# An antibody Fv against a Bacillales thioredoxin

The target is a thioredoxin from Bacillales, a member of a family of small redox proteins.

Target sequence: METWTREQWETVMHDSSKALFYLYTPICGTCMVASKMMEVIHAMRKSIPMGKADLNYIEDLAVDYQIESVPCLLIAEDGVIKEKIYAFQSVPHLLEKIG

Starting Fv: VH: QVQLQESGAELVRPGASVKLSCKASGYTFTRHTMNWVKQRPGQGLEWIGNILPVVDFINYNQKFKDKATLTVDKSSNTAYIQLSSPTSEDSAVYYCTRQDGYILYWGQGTTLTVSA VL: DIQLTQSPALMSASPGEKVTMTCSASSSVGYVYWYQQKPRSSPKPWIYLTNKLESGVPARFSGSGSGTSYSLTISSMEAEDAATYYCQQQSSDPLTFGGGTKLELK

Computed backbone of the complex, before any changes:
């Protein structure tokens, strides 16, 4: 899964009917499991643009998007954030949220 | 001013690979998705696929996955479509479109004629 | 794939007449986009997000609809409105277009 800047994410979100942005940090107890789930999602949903970012390198996005914690999955539809997911639970749960 | 300058009309023999170009100007090329659309008389408009140049993400309509190859050259702000093994069914006008959110802005089109 | 069926395929209208054409989707879509194409020209954006007019589009045009049923209306036909109109969806991959409605001046 490719690492995106804030500008890349916002460009993709602007032009895509659906897009995902996975936010993490290296020092995050649950991010290892979340990252593996996102690798599976990426393989199963190849037609949805997906990227990731270490939140430490895009702190202004965390403030502007009101990101409360990591891991966080942003789901955008039609150019707007539809959902911010903090409790990943399982791959089936995430797929149900993604659609 | 935003402009999409597509390559000129092409006449090709069946089987001779062809590559059409779309040169963009007046906007930041990497910030907008480029789509390709085929138009034949009586067949309407068919979406071939797109490229998100900012992240090199490519989507194909499954119908065209084995026919078309989409590429970009970011240094020249140019998008390309290559058609493999052209047949008379590939004779059409091919458009590039700059996407701005949900709206498509169209180039002038390139007429491709595949001789019988 | 979501099919968009435009009706009628061909219609005529005299100057001053009200014109309505439709775009039906095979399953629900969020928004529809309309393009105007004149002979030997490329399609032009006309109506976006179902009901919003592109810059330069005359106020006699309007769009409406939701779900699977959408329409484009011209309140009073003008000669310059003769063209083919296409609807488009991008709620589901692949992007699809309707077959077009050719509007002729009577």

The site spans a helical stretch including Q8, T11, V12, H14 and D15, along with loop residues such as W4, S47 to P49 and D78. Numbering runs sequentially along each chain. Binder residues are marked heavy or light, and all others belong to the target. Every structure and binding effect described here is predicted by computation, not measured.

## The heavy-chain loops

Problem: What does heavy N59→E do in CDR-H2?

Solution: The candidate ranks far worse. The asparagine only grazes S47, yet with glutamate the complex cannot be placed reliably. The added charge may be unwelcome, but so faint a contact does not explain the result.

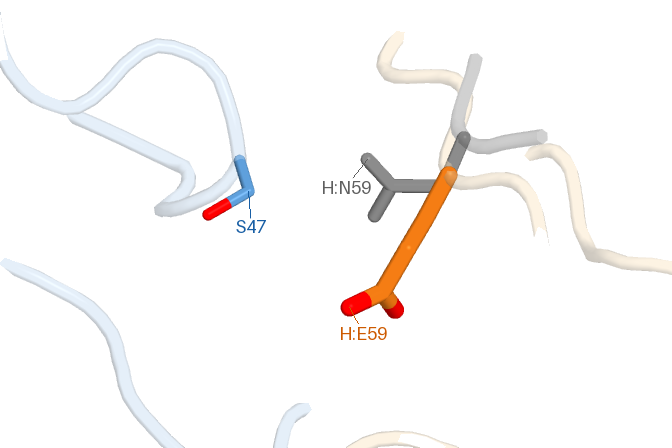
Heavy N59→E near S47, with the old side chain gray, the new one orange and the target's residues blue. In every panel, a dashed line is a polar contact in that particular model; the discussion ignores those that don't recur across predictions.

Problem: How does heavy V54→H fare in the same loop?

Solution: It is a much poorer predicted binder. Valine rests against Q8 and T11, whereas histidine yields no dependable pose. A larger, polar ring probably fits badly against the helix.

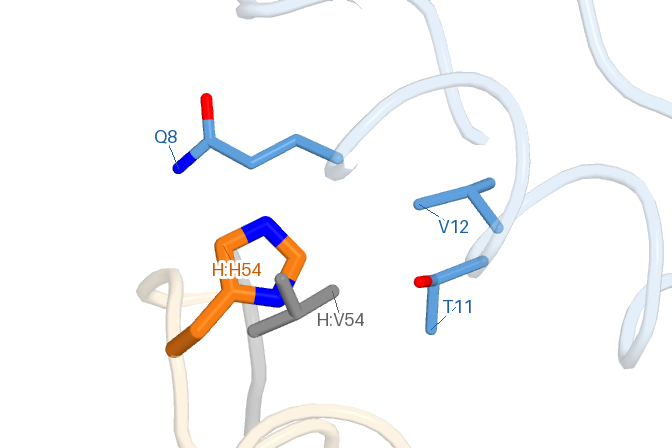
Heavy V54→H, laid onto the earlier design's pose, with Q8, T11 and V12.

Problem: What follows from heavy R31→K in CDR-H1?

Solution: The predicted effect is strongly negative. Arginine lies against E7 and forms a salt bridge with it, while the lysine candidate's pose is uncertain. Both are positive, so arginine's reach or broad hydrogen-bonding tip may matter.

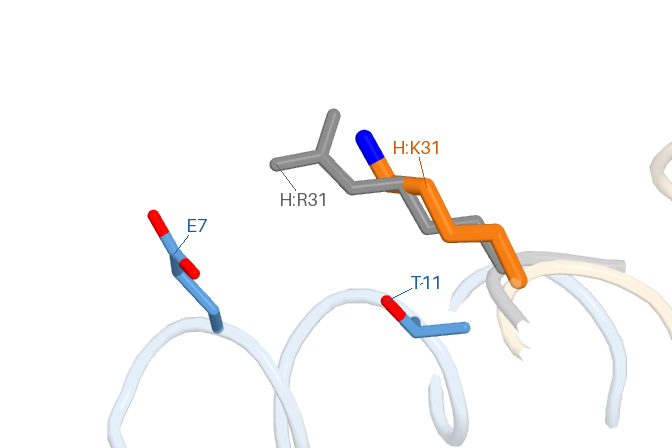
Heavy R31→K with E7 and T11.

Problem: What about heavy Y102→P in CDR-H3?

Solution: This candidate ranks better and becomes the running best. Tyrosine leans on D78 and hydrogen-bonds to the backbone of D78 and G79, while proline makes no lasting contact. Elsewhere, heavy D56 gains a backbone hydrogen bond to E2, and heavy N59 settles against S47. Proline may shape the loop so that the Fv seats better.

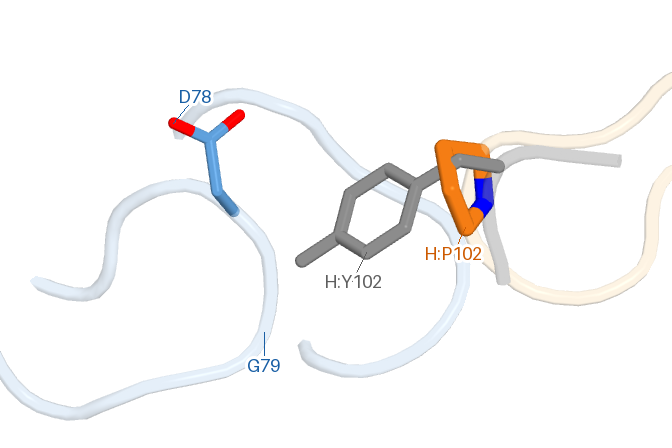
Heavy Y102→P with D78 and G79.

## The heavy loops and CDR-L1

Problem: How do heavy F57→I in CDR-H2 and heavy G101→E in CDR-H3 fare together?

Solution: The pair is predicted to be very damaging. Phenylalanine covers S47, I48 and P49, and glycine's backbone hydrogen-bonds to H14 and D15. The candidate has no trustworthy pose. Losing the ring or putting an acid near D15 could each be responsible.

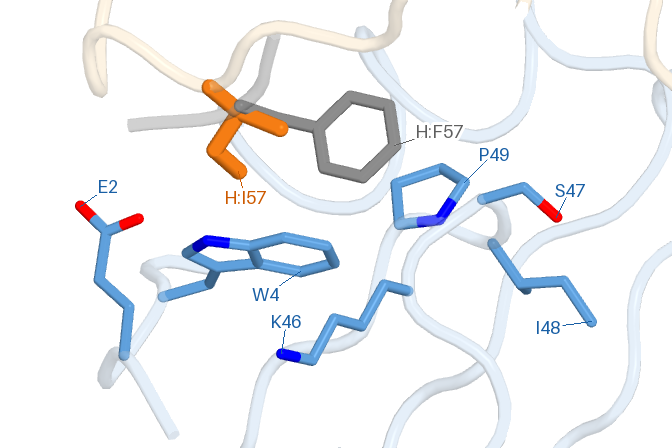
Heavy F57→I, laid onto the earlier design's pose, with E2, W4 and K46 to P49.

Problem: What comes of heavy P53→I in CDR-H2 with light G30→S in CDR-L1?

Solution: The result is a better predicted binder, and both mutations join the running best. Heavy position 53 has no steady contact before or after, while the new serine brushes D78, which glycine did not. Heavy L52 gains packing against P49, and heavy D56 loses its bond to E2. Neither mutation can be credited alone.

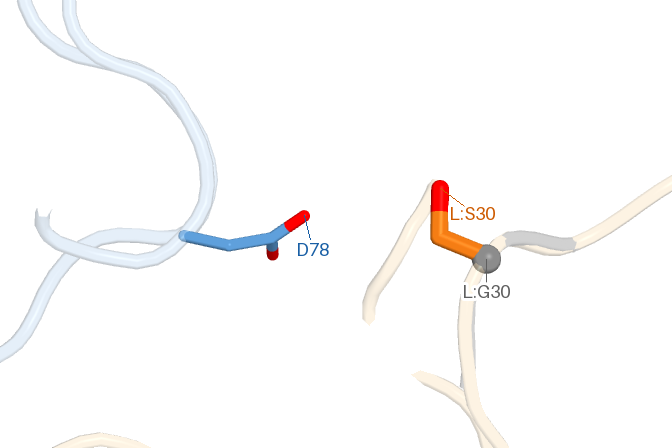
Light G30→S with D78.

Problem: What happens with heavy F57→L plus heavy D100→N in CDR-H3?

Solution: The candidate ranks far worse. Leucine keeps only P49 of the ring's three partners. Asparagine removes a negative charge close to D15, but loses aspartate's hydrogen bond to H14 and only skims both residues. Any relief from repulsion seems outweighed by the losses.

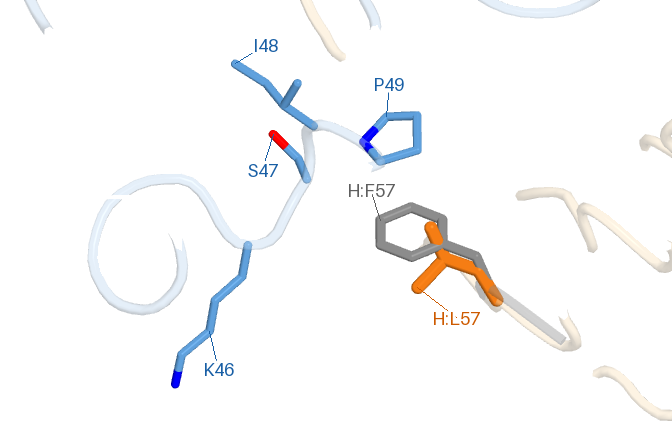
Heavy F57→L with K46, S47, I48 and P49.

Problem: And heavy F57→T with heavy N59→A?

Solution: Here the predicted effect is strongly negative. The old side chains together cover S47 to P49, and neither replacement holds a contact. Both are probably too short to reach this loop.

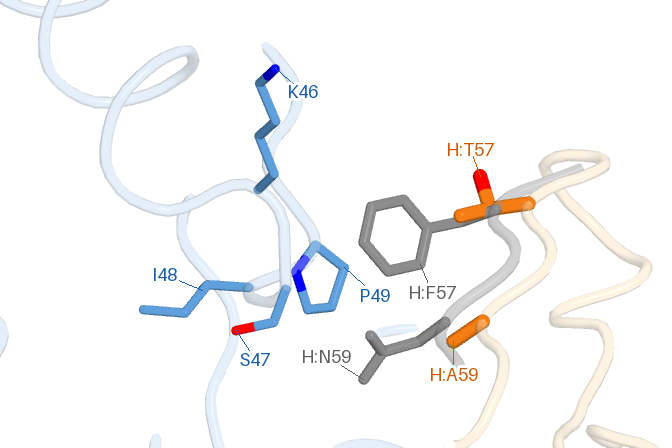
Heavy F57→T and N59→A with K46, S47, I48 and P49.

Problem: What does heavy G101→S do?

Solution: It is predicted to be tolerated, ranking about level, so the running best stays. Glycine's backbone bonds to H14 and D15 give way to serine packing against H14 and bonding to D15. Light S91 and light D93 gain hydrogen bonds to D78 and S17, respectively. Heavy T33 loses its backbone bond to D15, and heavy D100 its bond to H14. The trades appear to cancel.

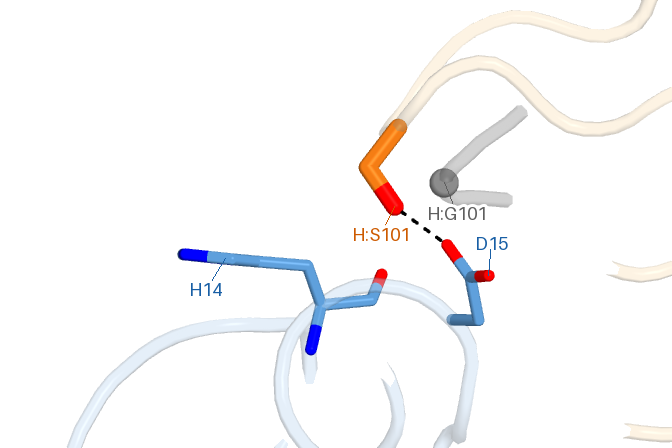
Heavy G101→S with H14 and D15.

Problem: How does heavy N59→Y combine with heavy G101→L?

Solution: They make a far poorer predicted binder. With no reliable pose, neither the packing against S47 nor the bonds to H14 and D15 can be confirmed. Both mutations add bulk, and crowding at either position is plausible.

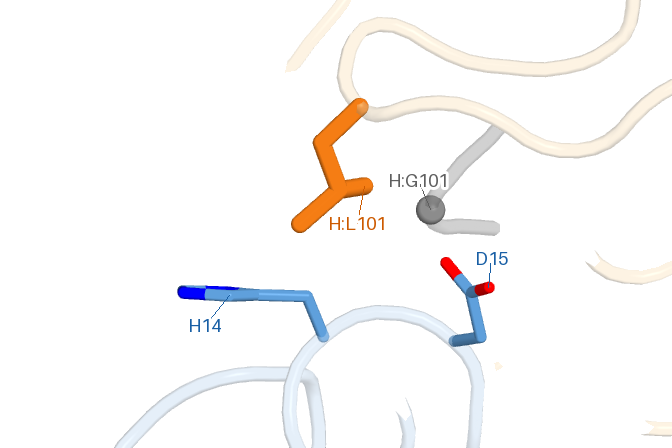
Heavy G101→L with H14 and D15.

Problem: What is the effect of heavy H32→G in CDR-H1 with light Y31→V in CDR-L1?

Solution: This pair ranks much worse. Histidine just reaches D15 and tyrosine lies against D78, but without them the pose is unresolved. Either ring may support its own loop as well as meeting the target.

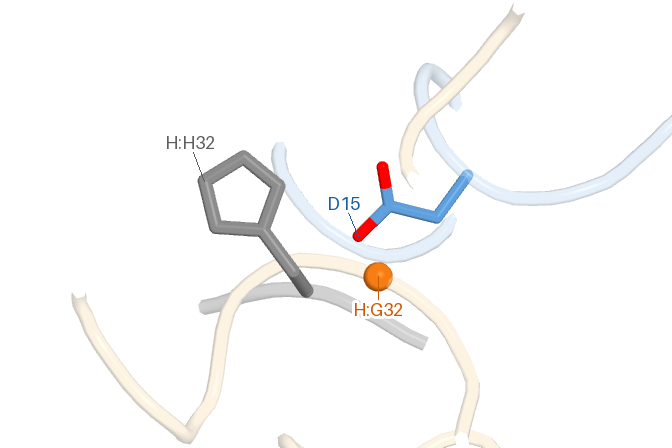
Heavy H32→G with D15.

Problem: How does heavy F57→L fare alone?

Solution: It is a poorer predicted binder. Leucine again retains P49 but loses S47 and I48, so being hydrophobic seems insufficient. The drop is smaller than in the earlier pairing, suggesting that heavy D100→N carries its own cost.

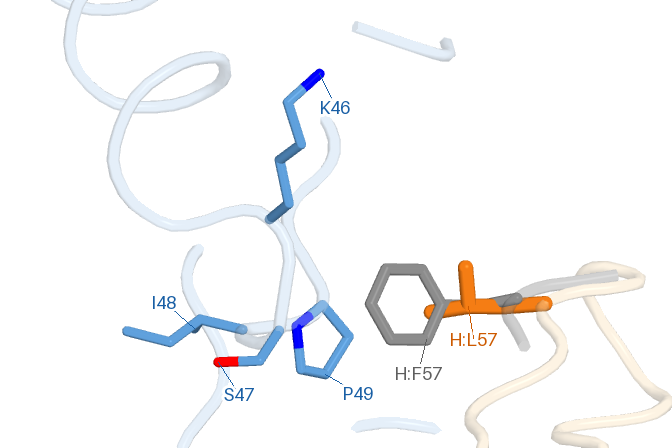
Heavy F57→L with K46, S47, I48 and P49.

## CDR-L3 and the heavy loops

Problem: What follows from light Q90→G in CDR-L3?

Solution: The mutation is predicted to be highly advantageous and enters the running best. A backbone hydrogen bond to S17 gives way to faint contact with S17 and D78, and heavy T33 loses its backbone bond to D15. However, light S30 and light S91 now hydrogen-bond to D78, and light D93 to S17. Glycine may provide the room or flexibility for these residues to engage.

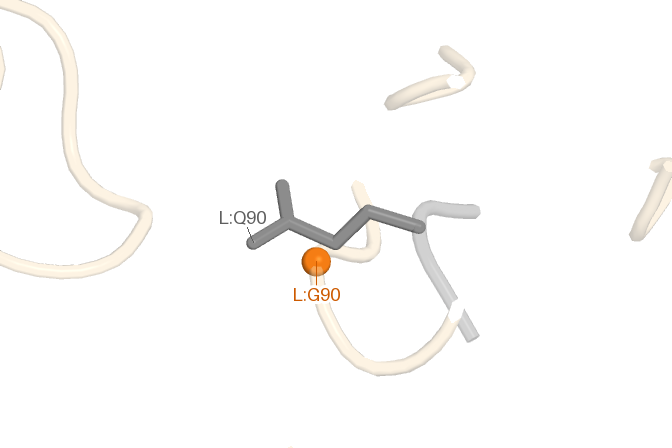
Light Q90→G, with no target residue close enough to be drawn.

Problem: What about nearby light S92→Q?

Solution: The predicted effect is neutral, and the mutation is not kept. Serine and glutamine both merely graze S17, so the extra length seems to find no partner.

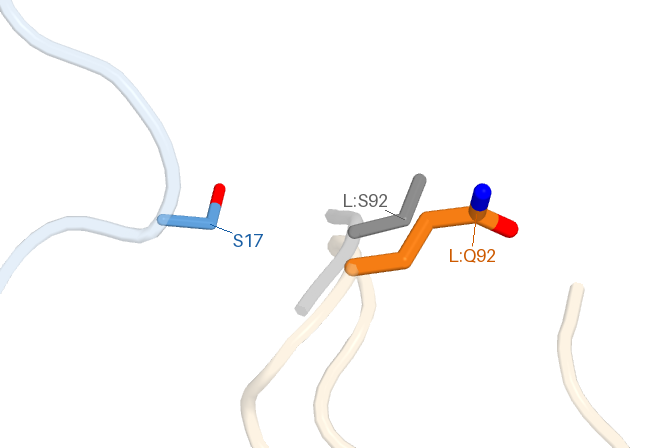
Light S92→Q with S17.

Problem: What happens when heavy P102→Y restores the starting residue?

Solution: The candidate ranks worse. Where proline has no stable contact, tyrosine packs against S16 and S17 and hydrogen-bonds to the backbone of D15, S16 and S17. Proline is thus preferred in both backgrounds despite touching less, which again suggests a role in loop shape.

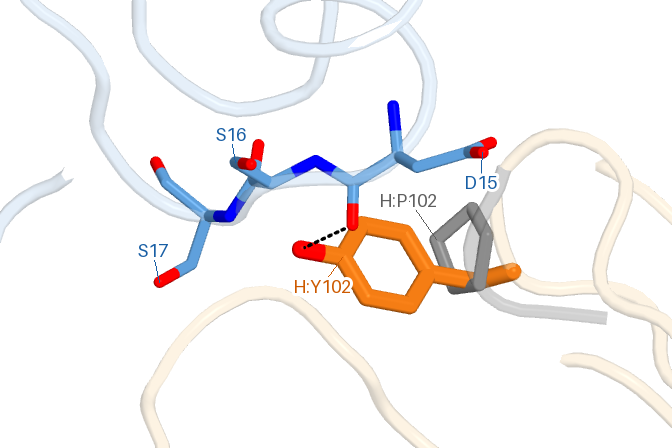
Heavy P102→Y with D15, S16 and S17.

Problem: How does heavy F57→Y fare?

Solution: It is predicted to be severely damaging. Tyrosine keeps P49 and gains a hydrogen bond to the K46 backbone, but gives up S47 and I48. Light S91 also loses its bond to D78. Accommodating the hydroxyl may pull the ring out of place.

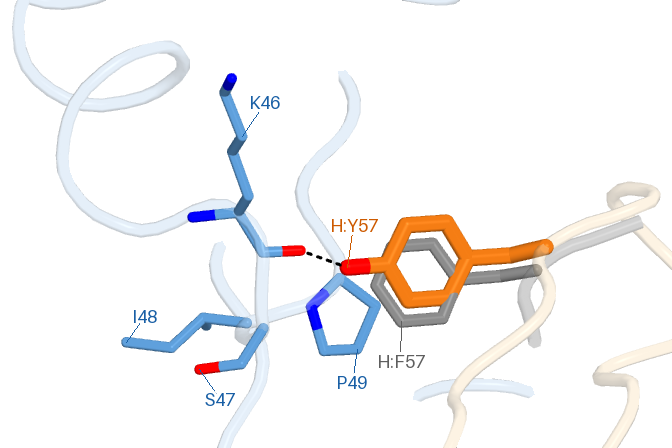
Heavy F57→Y with K46, S47, I48 and P49.

Problem: What comes of heavy L52→H in CDR-H2 with light S92→R?

Solution: The predicted effect is negative, so neither is kept. Histidine packs against D15 in place of leucine's P49, while arginine, like serine, only brushes S17. Heavy T33 regains its backbone bond to D15, and heavy N59 packs against S47 and bonds to its backbone. Light S91 loses its bond to D78. The lost contacts may outweigh the new ones, though the two mutations cannot be separated.

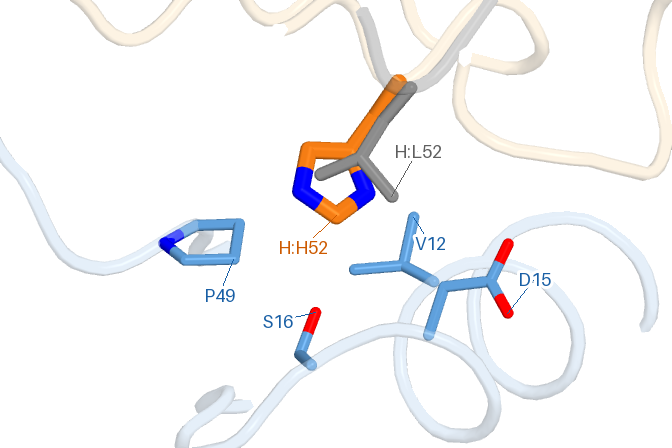
Heavy L52→H with V12, D15, S16 and P49.

## What the target wants

The overall best carries heavy P53→I, heavy Y102→P, light G30→S and light Q90→G. It ranks far better than the start and has a confidently predicted interface.

Final Fv: VH: QVQLQESGAELVRPGASVKLSCKASGYTFTRHTMNWVKQRPGQGLEWIGNILIVVDFINYNQKFKDKATLTVDKSSNTAYIQLSSPTSEDSAVYYCTRQDGPILYWGQGTTLTVSA VL: DIQLTQSPALMSASPGEKVTMTCSASSSVSYVYWYQQKPRSSPKPWIYLTNKLESGVPARFSGSGSGTSYSLTISSMEAEDAATYYCQQGSSDPLTFGGGTKLELK

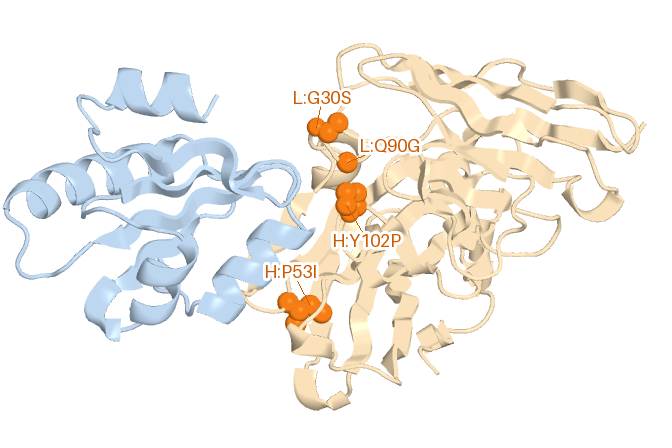
The whole final complex, with the target pale blue, the binder pale orange and side chains that differ from the start as orange spheres.

The predictions favor a hydrophobic CDR-H2. Heavy V54 and V55 cover W4, Q8, T11 and V12 between them, heavy L52 meets P49, and heavy F57 spans S47 to P49. Every candidate replacing that phenylalanine ranks worse, even the one with tyrosine.

Around H14 and D15, they favor hydrogen bonds from heavy T33, Q99, D100 and G101, with glycine or serine at heavy 101. Small polar side chains at light S30 and S91 suit D78, and light D93 suits S17. Proline at heavy 102 and glycine at light 90 appear to help indirectly, while light 92 accepts serine or glutamine.

The predictions disfavor histidine at heavy 54, glutamate at heavy 59 and lysine at heavy 31, although heavy R31's salt bridge is not among the final contacts. Larger residues at heavy 101 and removal of the heavy H32 and light Y31 rings are also suspect, on the evidence of paired mutations only.